User: An aspartate sits on one of this target's helices, a negative charge among hydrophobic side chains. The target is a PqqD family protein from Halieaceae, possibly just one domain of it, and the binder is a nanobody.

Target sequence: MDLDQLISLSPKVISQEIAGETVILDLQSECYFGLDAVGSRIWQLIREDASLRTIRDTLLEEYEVEEAQLLSDLEALLADARQRGLITLHRAPHTTDQTHN

Starting nanobody: EVQLVESGGGLVQPGGSLRLSCAASGRDFSSYNMGWFRQAPGKGRELVASIEAYGGNTYYPDSVEGRFTISRDNAKRMVYLQMNSLRAEDTAVYYCAARRPLGIFNSEYYWGQGTQVTVSS

Structure prediction before any mutation:
Amino acid sequence: MDLDQLISLSPKVISQEIAGETVILDLQSECYFGLDAVGSRIWQLIREDASLRTIRDTLLEEYEVEEAQLLSDLEALLADARQRGLITLHRAPHTTDQTHN
Amino acid sequence: EVQLVESGGGLVQPGGSLRLSCAASGRDFSSYNMGWFRQAPGKGRELVASIEAYGGNTYYPDSVEGRFTISRDNAKRMVYLQMNSLRAEDTAVYYCAARRPLGIFNSEYYWGQGTQVTVSS
Repeated sequence: MDLDQLISLSPKVISQEIAGETVILDLQSECYFGLDAVGSRIWQLIREDASLRTIRDTLLEEYEVEEAQLLSDLEALLADARQRGLITLHRAPHTTDQTHN
Repeated sequence: EVQLVESGGGLVQPGGSLRLSCAASGRDFSSYNMGWFRQAPGKGRELVASIEAYGGNTYYPDSVEGRFTISRDNAKRMVYLQMNSLRAEDTAVYYCAARRPLGIFNSEYYWGQGTQVTVSS
């Protein structure tokens, strides 16, 4: 997992927290999605522009989970959300060549 | 995709105990909220215990509170239901269930095939 990846929310979704869970409406597909308590925390951090590294560090502090398992679960959740069109993932450009070119 | 296989059902006398087991396969077991449901003949499925991921809370309805205990072992990918002080009304097929962290609203569960518990009286 590349912890330097950037996460963008789809501009076509609306979300609301209800009783510690998140309801997401995709305006393009008109489908409703739900996130449980942990997924809701992740979604909130993404809305606050947290890096994937910050999300990992925050969840390790807030929950009872080992890092390797958290990263595996996070990768799966993000892949599922991307496949459903709820988020996009992208990398910041590497700067190494820019300093020597 | 998680696959769930229940075991440990059987015939037991009133006041007795049983321990149900649920073996899970697939990725991401530790991130799933897990639960046990039961269904008596002619009735809908009823939640009897749930346990959240990542050291989260357990929940029990009043009908089983104090008699049933859910637990999980993430390393072995197992969920357990300890049932004590069993009564005739606990007779049902018991299903292990898993809820994905992200899914269709009003969540879909993945279900096991079920295991029969019969309390004879």

How do they fit together?

Reply: That aspartate is D73, numbering each chain sequentially rather than by an antibody scheme. The binder's CDR1 lies near target Q69 and D73, CDR2 sits by Y63 to V65, and CDR3 runs along the strand holding F33 to L35. Every structure here, and every gain, loss or tie, is a computational estimate rather than a measurement. Each trial is compared with the template, the best design so far.

User: Does S31N bind more tightly or more loosely than the starting template?

Reply: More loosely, by prediction. Binder S31, in CDR1, rests against target D73, whereas the asparagine variant has no reliable pose. The larger side chain may fit poorly so close to the helix.

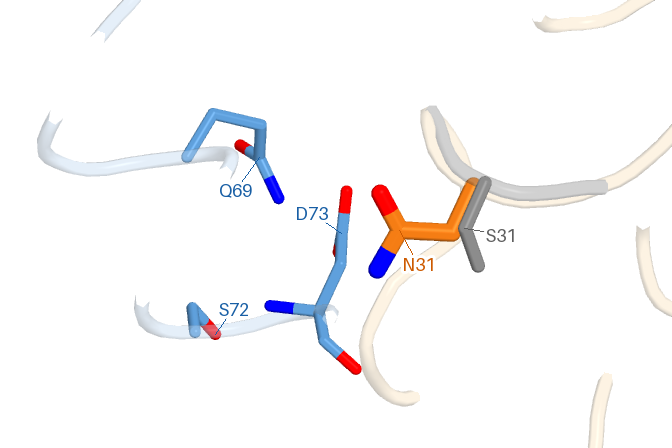
S31N beside target Q69, S72 and D73, with the old side chain gray, the new one orange and target residues blue. These views use one predicted model apiece and draw its polar contacts as dashes; the text goes by what most predictions agree on, which may be fewer bonds.

User: Would you keep D28T+G103S+I104L+F105M or drop it?

Reply: Keep it; predicted binding improves, and this becomes the template. In CDR1, T28 removes a negative charge near target D73 and leans on Q69. The pose shifts, and CDR3's contacts rearrange. Binder I104 touches only target F33, but L104 also reaches L35, L77, D80, A81 and L86, largely the patch that binder L102 held, while L102 now reaches I42. L104 also takes over the backbone hydrogen bond to G34 from position 103, where serine makes only glancing contact. M105 gives up phenylalanine's hold on target Y32 and F33. Less repulsion and better hydrophobic filling could both help, but no single change can be credited.

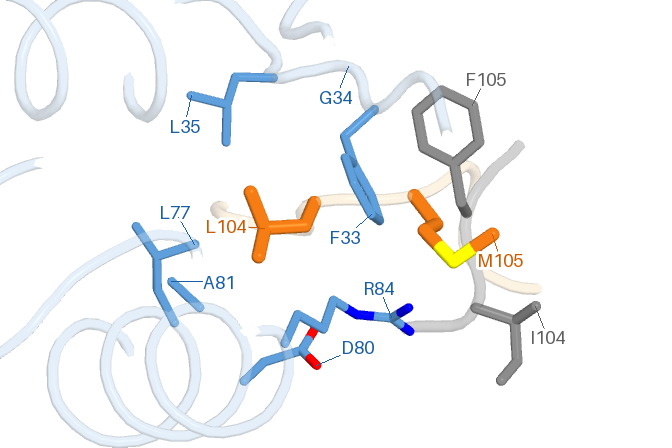
I104L and F105M with target F33, G34, L35, L77, D80, A81 and R84.

User: Would ordering S31W+Y54W+G55P+L102W give me a better binder?

Reply: No, a much worse one is predicted, with no trustworthy pose. In the template, binder S31 touches target Q69, Y54 nestles by Y63, G55 grazes E64, and L102 sits among V38, I42, D73 and L77. Three tryptophans and a rigid proline may be more than these spots can accommodate, though their effects cannot be separated.

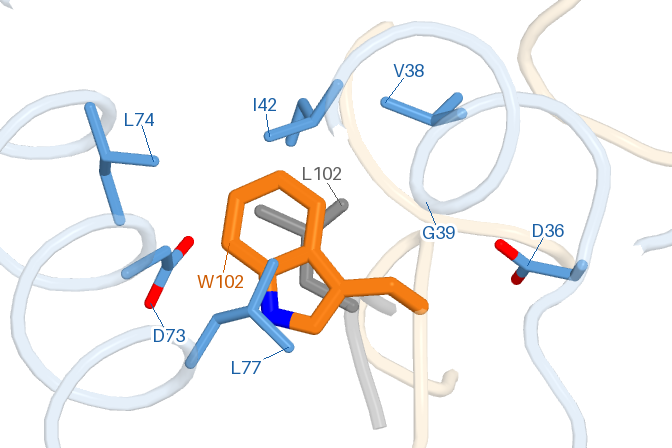
L102W among target V38, I42, D73, L74 and L77.

User: How does predicted affinity respond to Y54F?

Reply: It falls sharply. Binder Y54, in CDR2, lays its ring against target V38, Y63, V65 and L70, pairs its backbone with E64, and hydrogen-bonds to D73. Phenylalanine lacks only the hydroxyl, yet the model cannot place this variant with confidence. That suggests the bond to D73 matters.

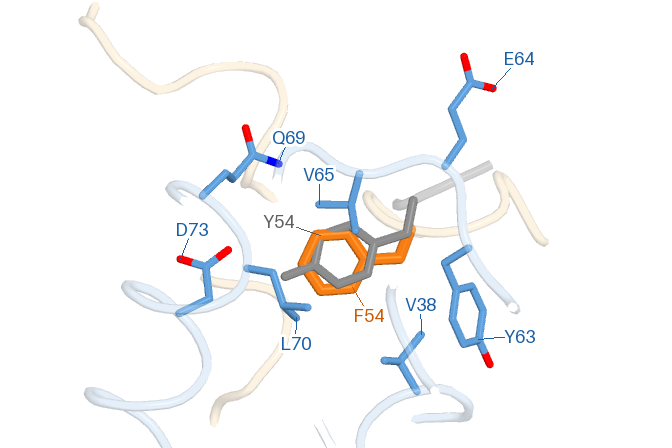
Y54F with target V38, Y63, V65, L70 and D73.

User: Is Y54K an upgrade?

Reply: No, a predicted downgrade. The binder adopts another pose, where K54 makes none of tyrosine's contacts and no lasting new ones. Lysine could in principle pair with target D73, but a charged, flexible chain probably suits the hydrophobic pocket poorly.

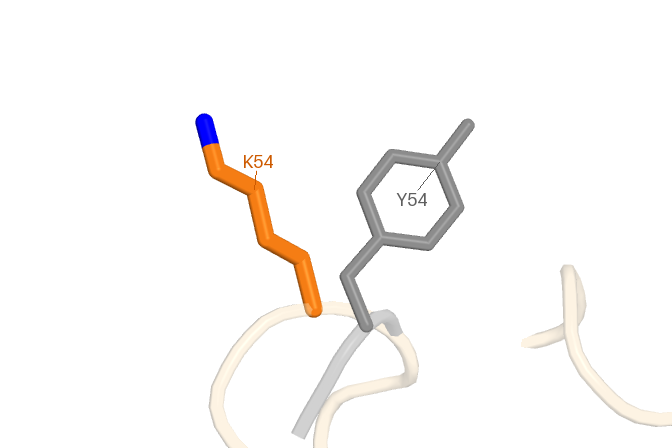
Y54K, with no target residue close enough to draw.

User: Does Y54V bind less or more avidly than the template?

Reply: Less avidly, according to the model. Again the pose differs, and V54 finds no stable partner. Valine is hydrophobic, but presumably too short to fill tyrosine's pocket, and its side chain cannot hydrogen-bond to target D73.

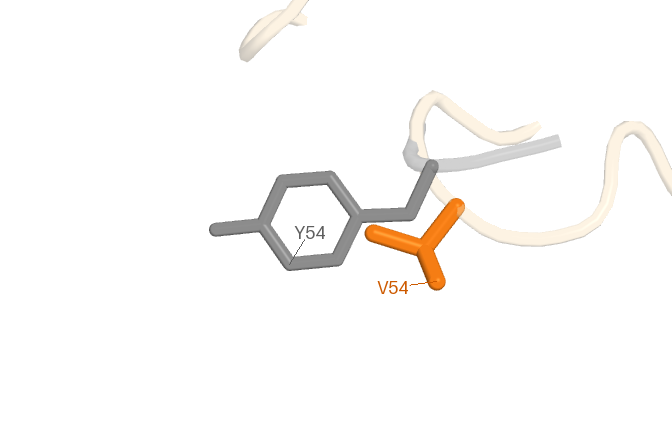
Y54V, with no target residue within drawing range.

User: Is binding tighter or looser with P101V?

Reply: Much tighter in the prediction, so it joins the template. Binder P101, in CDR3, only brushes target D36 and D73, while valine packs against V38. Binder S31 trades its packing on Q69 for a hydrogen bond to D73, and R100 gains a salt bridge to D73. Removing proline's backbone constraint may let the loop settle, benefiting its neighbours too.

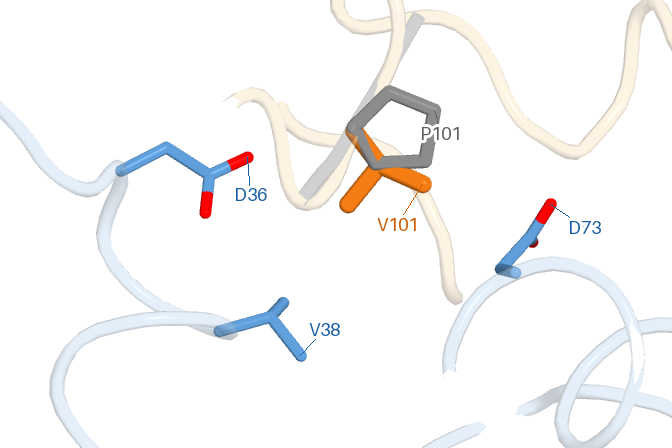
P101V beside target D36, V38 and D73.

User: Should I keep or drop R100Y?

Reply: Either way; computed binding hardly shifts, and the template retains arginine. Tyrosine replaces the salt bridge to target D73 with a hydrogen bond and packing on the same residue. The exchange looks even, so a positive charge seems dispensable here.

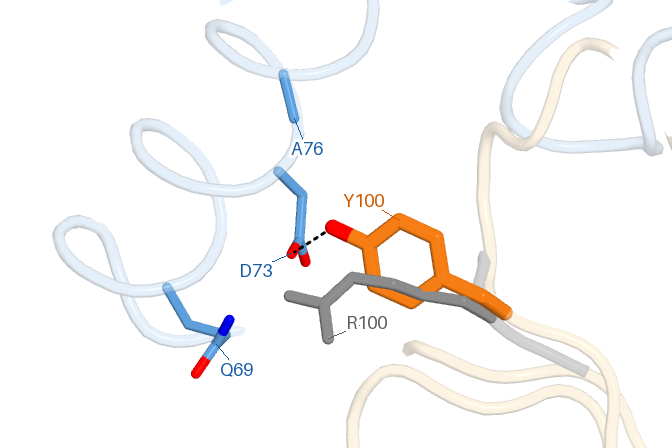
R100Y near target Q69, D73 and A76.

User: Would Y54W alone give me a better binder?

Reply: No, a far worse one by this estimate. Tryptophan keeps tyrosine's hydrophobic partners, still hydrogen-bonds to target D73, and even reaches L59. However, the backbone bond to E64 passes to binder G55. Binder S30 gains a backbone bond to Q69, but S31 loses its bond there, V101 leaves V38, and M105 leaves R84. The bigger ring may nudge the other loops out of place.

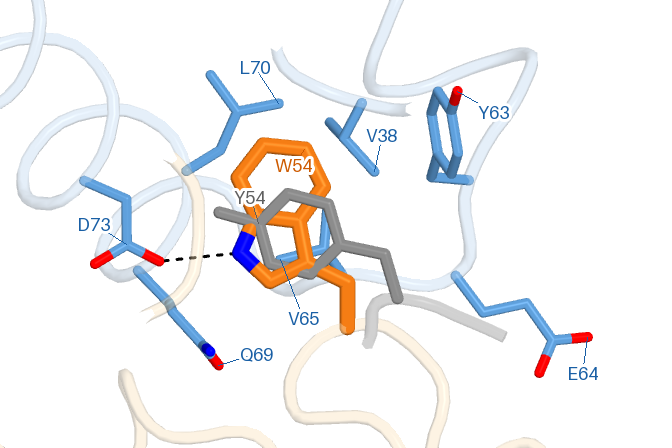
Y54W with target V38, Y63, E64, V65, L70 and D73.

User: What does S30F+G55A+R100W+S103A do to predicted affinity?

Reply: It drops steeply. Locally, things look promising: binder F30 and A55 go from slight contact to packing on target Q69 and Y63, respectively. W100 swaps the salt bridge for a hydrogen bond to D73 and covers A76 and L77, while A103, like serine, only skims the strand. But binder N33 and L102 lose their hydrogen bonds to D36, and the backbone bond to G34 slips from L104 to M105. That disturbance may outweigh the added packing, though no one change can be blamed.

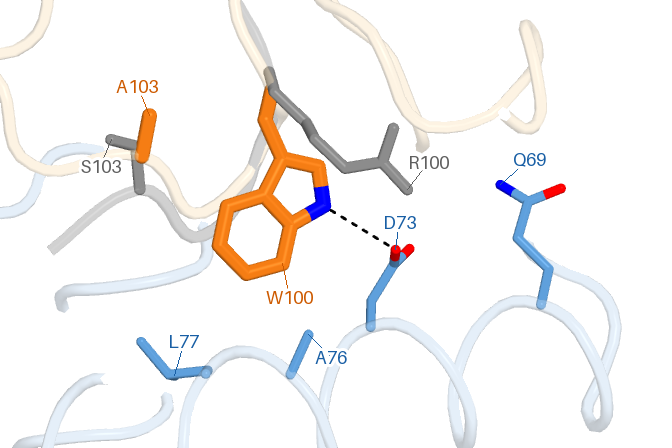
R100W and S103A, with target Q69, D73, A76 and L77.

User: Does L104T count as an upgrade?

Reply: No, the model makes it a downgrade. Binder L104 fills the patch around target F33, L35, L77, A81 and L86. Threonine merely grazes its edges and cedes the G34 backbone bond to M105, which loses contact with R84. A short, polar side chain probably leaves this hydrophobic surface poorly covered.

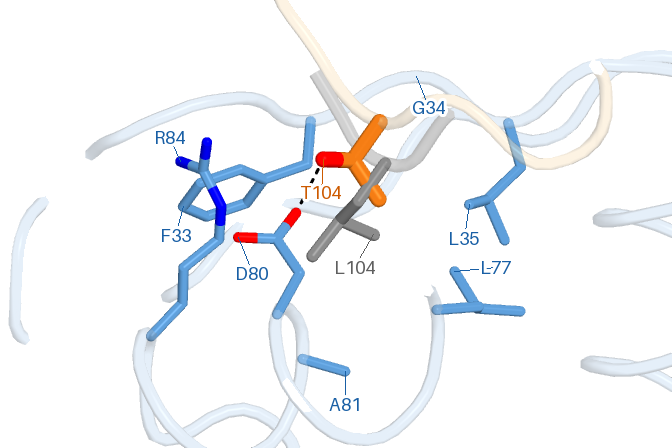
L104T by target F33, G34, L35, L77, D80, A81 and R84.

User: Does R100F bind less or more avidly?

Reply: More avidly, as computed, and it enters the template. Phenylalanine lies against target D73 and A76, despite giving up the salt bridge and costing binder L102 its backbone bond to D36. A flat ring seems to suit this helix face, and binder S31 and Y54 already offer D73 polar partners. The contacts do not explain why tyrosine only ties with arginine.

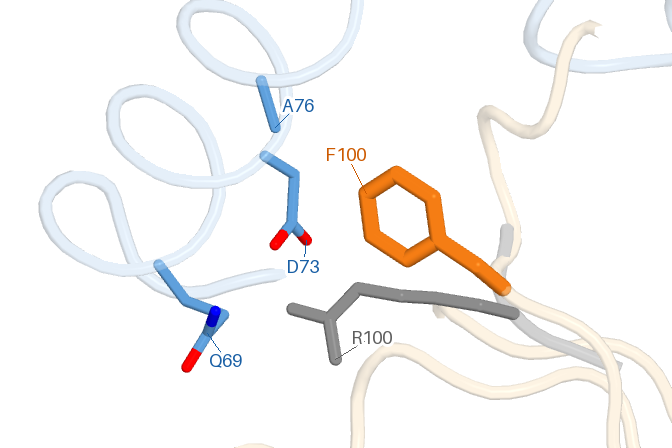
R100F near target Q69, D73 and A76.

User: Does N57R tighten or loosen binding?

Reply: Neither; it is expected to bind about as well, so the template keeps N57. Neither side chain at this CDR2 position touches the target consistently, which likely leaves the added charge without a partner.

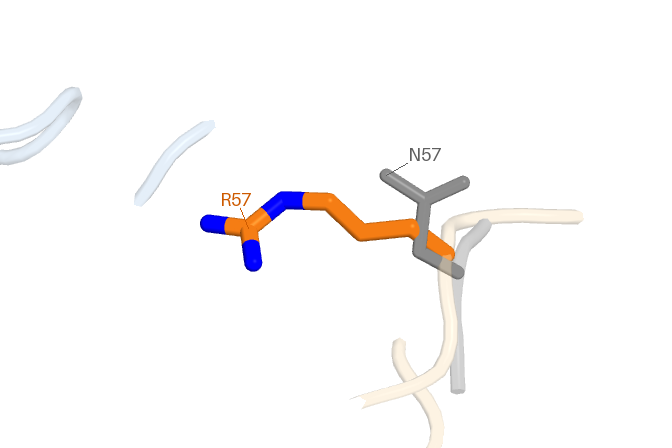
N57R, with no target residue near enough to show.

User: Would you keep F100L?

Reply: Drop it; modelled binding suffers. Leucine loses the ring's packing on target D73 and A76 and only brushes D36. Binder R99 gains a salt bridge to E21 and L102 recovers its bond to D36, without making up the difference. Position 100 apparently needs reach and shape as well as hydrophobicity.

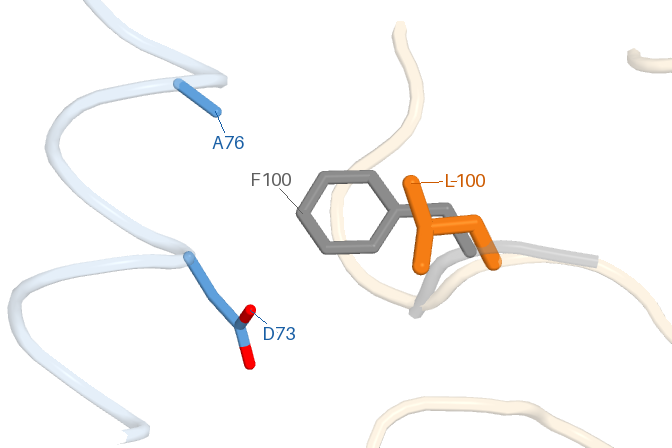
F100L beside target D73 and A76.

User: Would ordering L104R get me a better binder?

Reply: No, the prediction is a much worse one, with no dependable pose. Although target D80 offers a possible partner, arginine would bring a charge into leucine's largely hydrophobic patch, close to the positive R84. As with threonine, a polar group seems ill suited here.

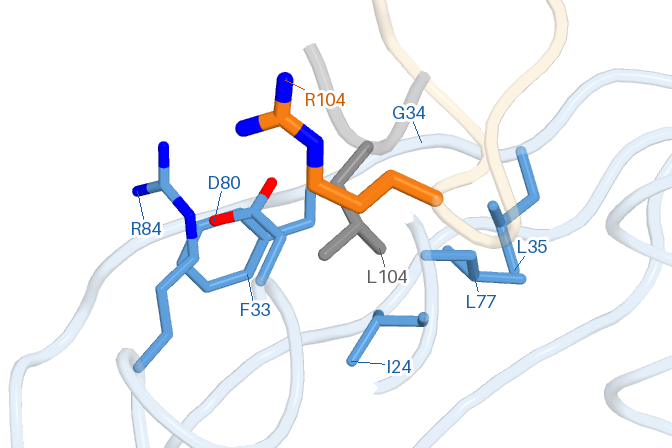
L104R near target I24, F33, L35, L77, D80 and R84.

User: Describe the predicted affinity after S31T+Y54F+G55S+S103G.

Reply: It falls a long way, and the pose becomes uncertain. In the template, binder S31 hydrogen-bonds to target Q69 and D73, and Y54 to D73, while G55 and S103 make only light contact. Losing the tyrosine hydroxyl could suffice, since Y54F alone does similar damage in an earlier template. The other changes cannot be judged from this trial.

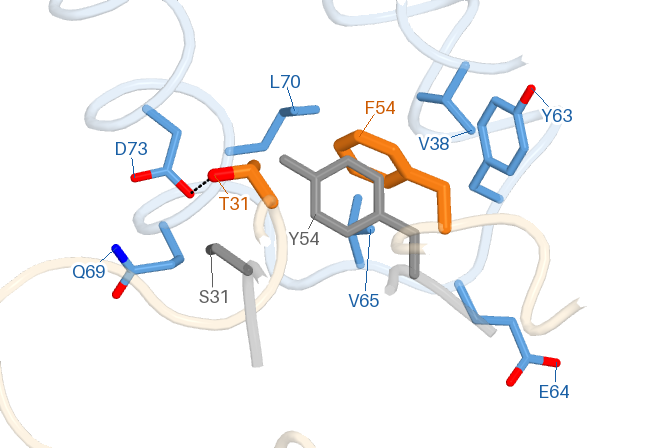
Y54F and S31T with target V38, Y63, V65, Q69, L70 and D73.

User: Is E108D an upgrade?

Reply: No, more of a sidegrade in the model, and E108 stays. This CDR3 position has no persistent target contact with either residue, so shortening the side chain while keeping its charge plausibly matters little.

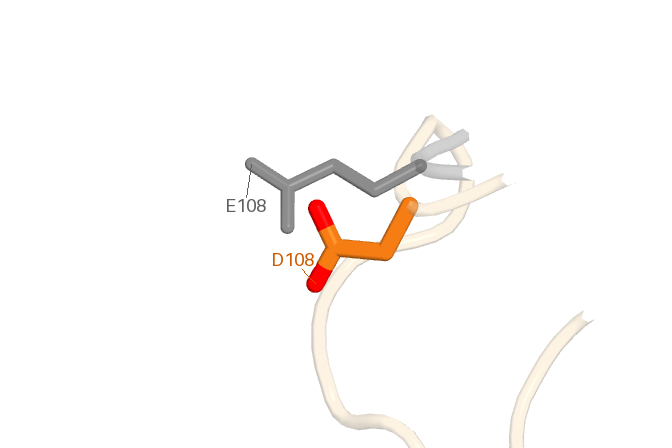
E108D, with no target residue close enough to appear.

User: On the present template, does Y54K bind less or more avidly?

Reply: Far less avidly, by prediction. Tyrosine still holds its pocket and its bonds to target E64 and D73, while the lysine variant yields no credible pose. The improved CDR3 apparently cannot compensate for losing it.

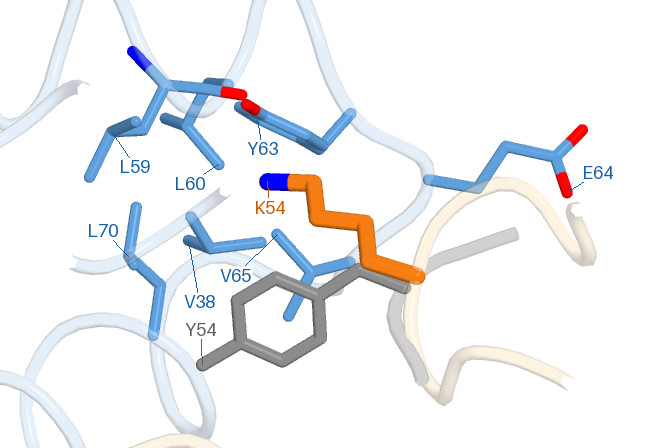
Y54K among target V38, L59, L60, Y63, E64, V65 and L70.

User: Which design comes out best, and what does this target want?

Reply: The best carries D28T+R100F+P101V+G103S+I104L+F105M. It is predicted to bind far better than the starting nanobody, with a confidently modelled interface.

Final sequence: EVQLVESGGGLVQPGGSLRLSCAASGRTFSSYNMGWFRQAPGKGRELVASIEAYGGNTYYPDSVEGRFTISRDNAKRMVYLQMNSLRAEDTAVYYCAARFVLSLMNSEYYWGQGTQVTVSS

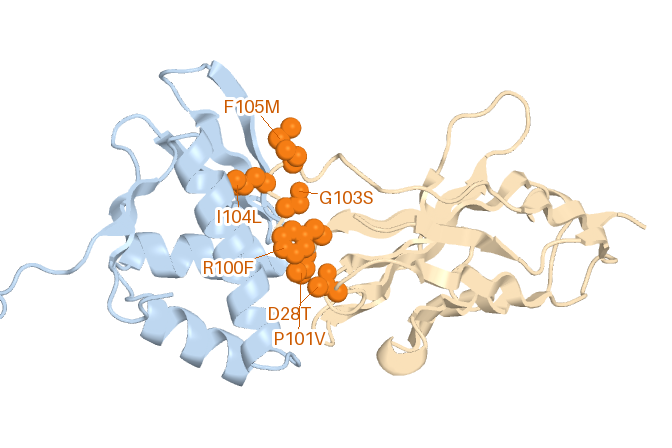
The whole final complex, with the target pale blue, the binder pale orange and the changed side chains as orange spheres.

The predictions favor tyrosine at binder position 54, its ring against target V38, Y63, V65 and L70 and its hydroxyl toward D73. In CDR3 they favor a hydrophobic run: phenylalanine at 100 over target D73 and A76, valine at 101 on V38, leucine at 102 among V38, I42, L74 and L77, and leucine at 104 on the patch around F33, L35, A81 and L86, its backbone bonded to G34.

Small polar side chains complete the fit, with binder S31 bonding to target Q69 and D73, and N33 to D36. Neutral T28 belongs to the best design, though its contribution is not isolated. The changes tried at 57 and 108 make little difference.

The predictions argue against replacing Y54, enlarging S31, proline at 101, leucine at 100, and polar or charged side chains at 104. They also disfavor added bulk that gains local contacts while existing hydrogen bonds are lost.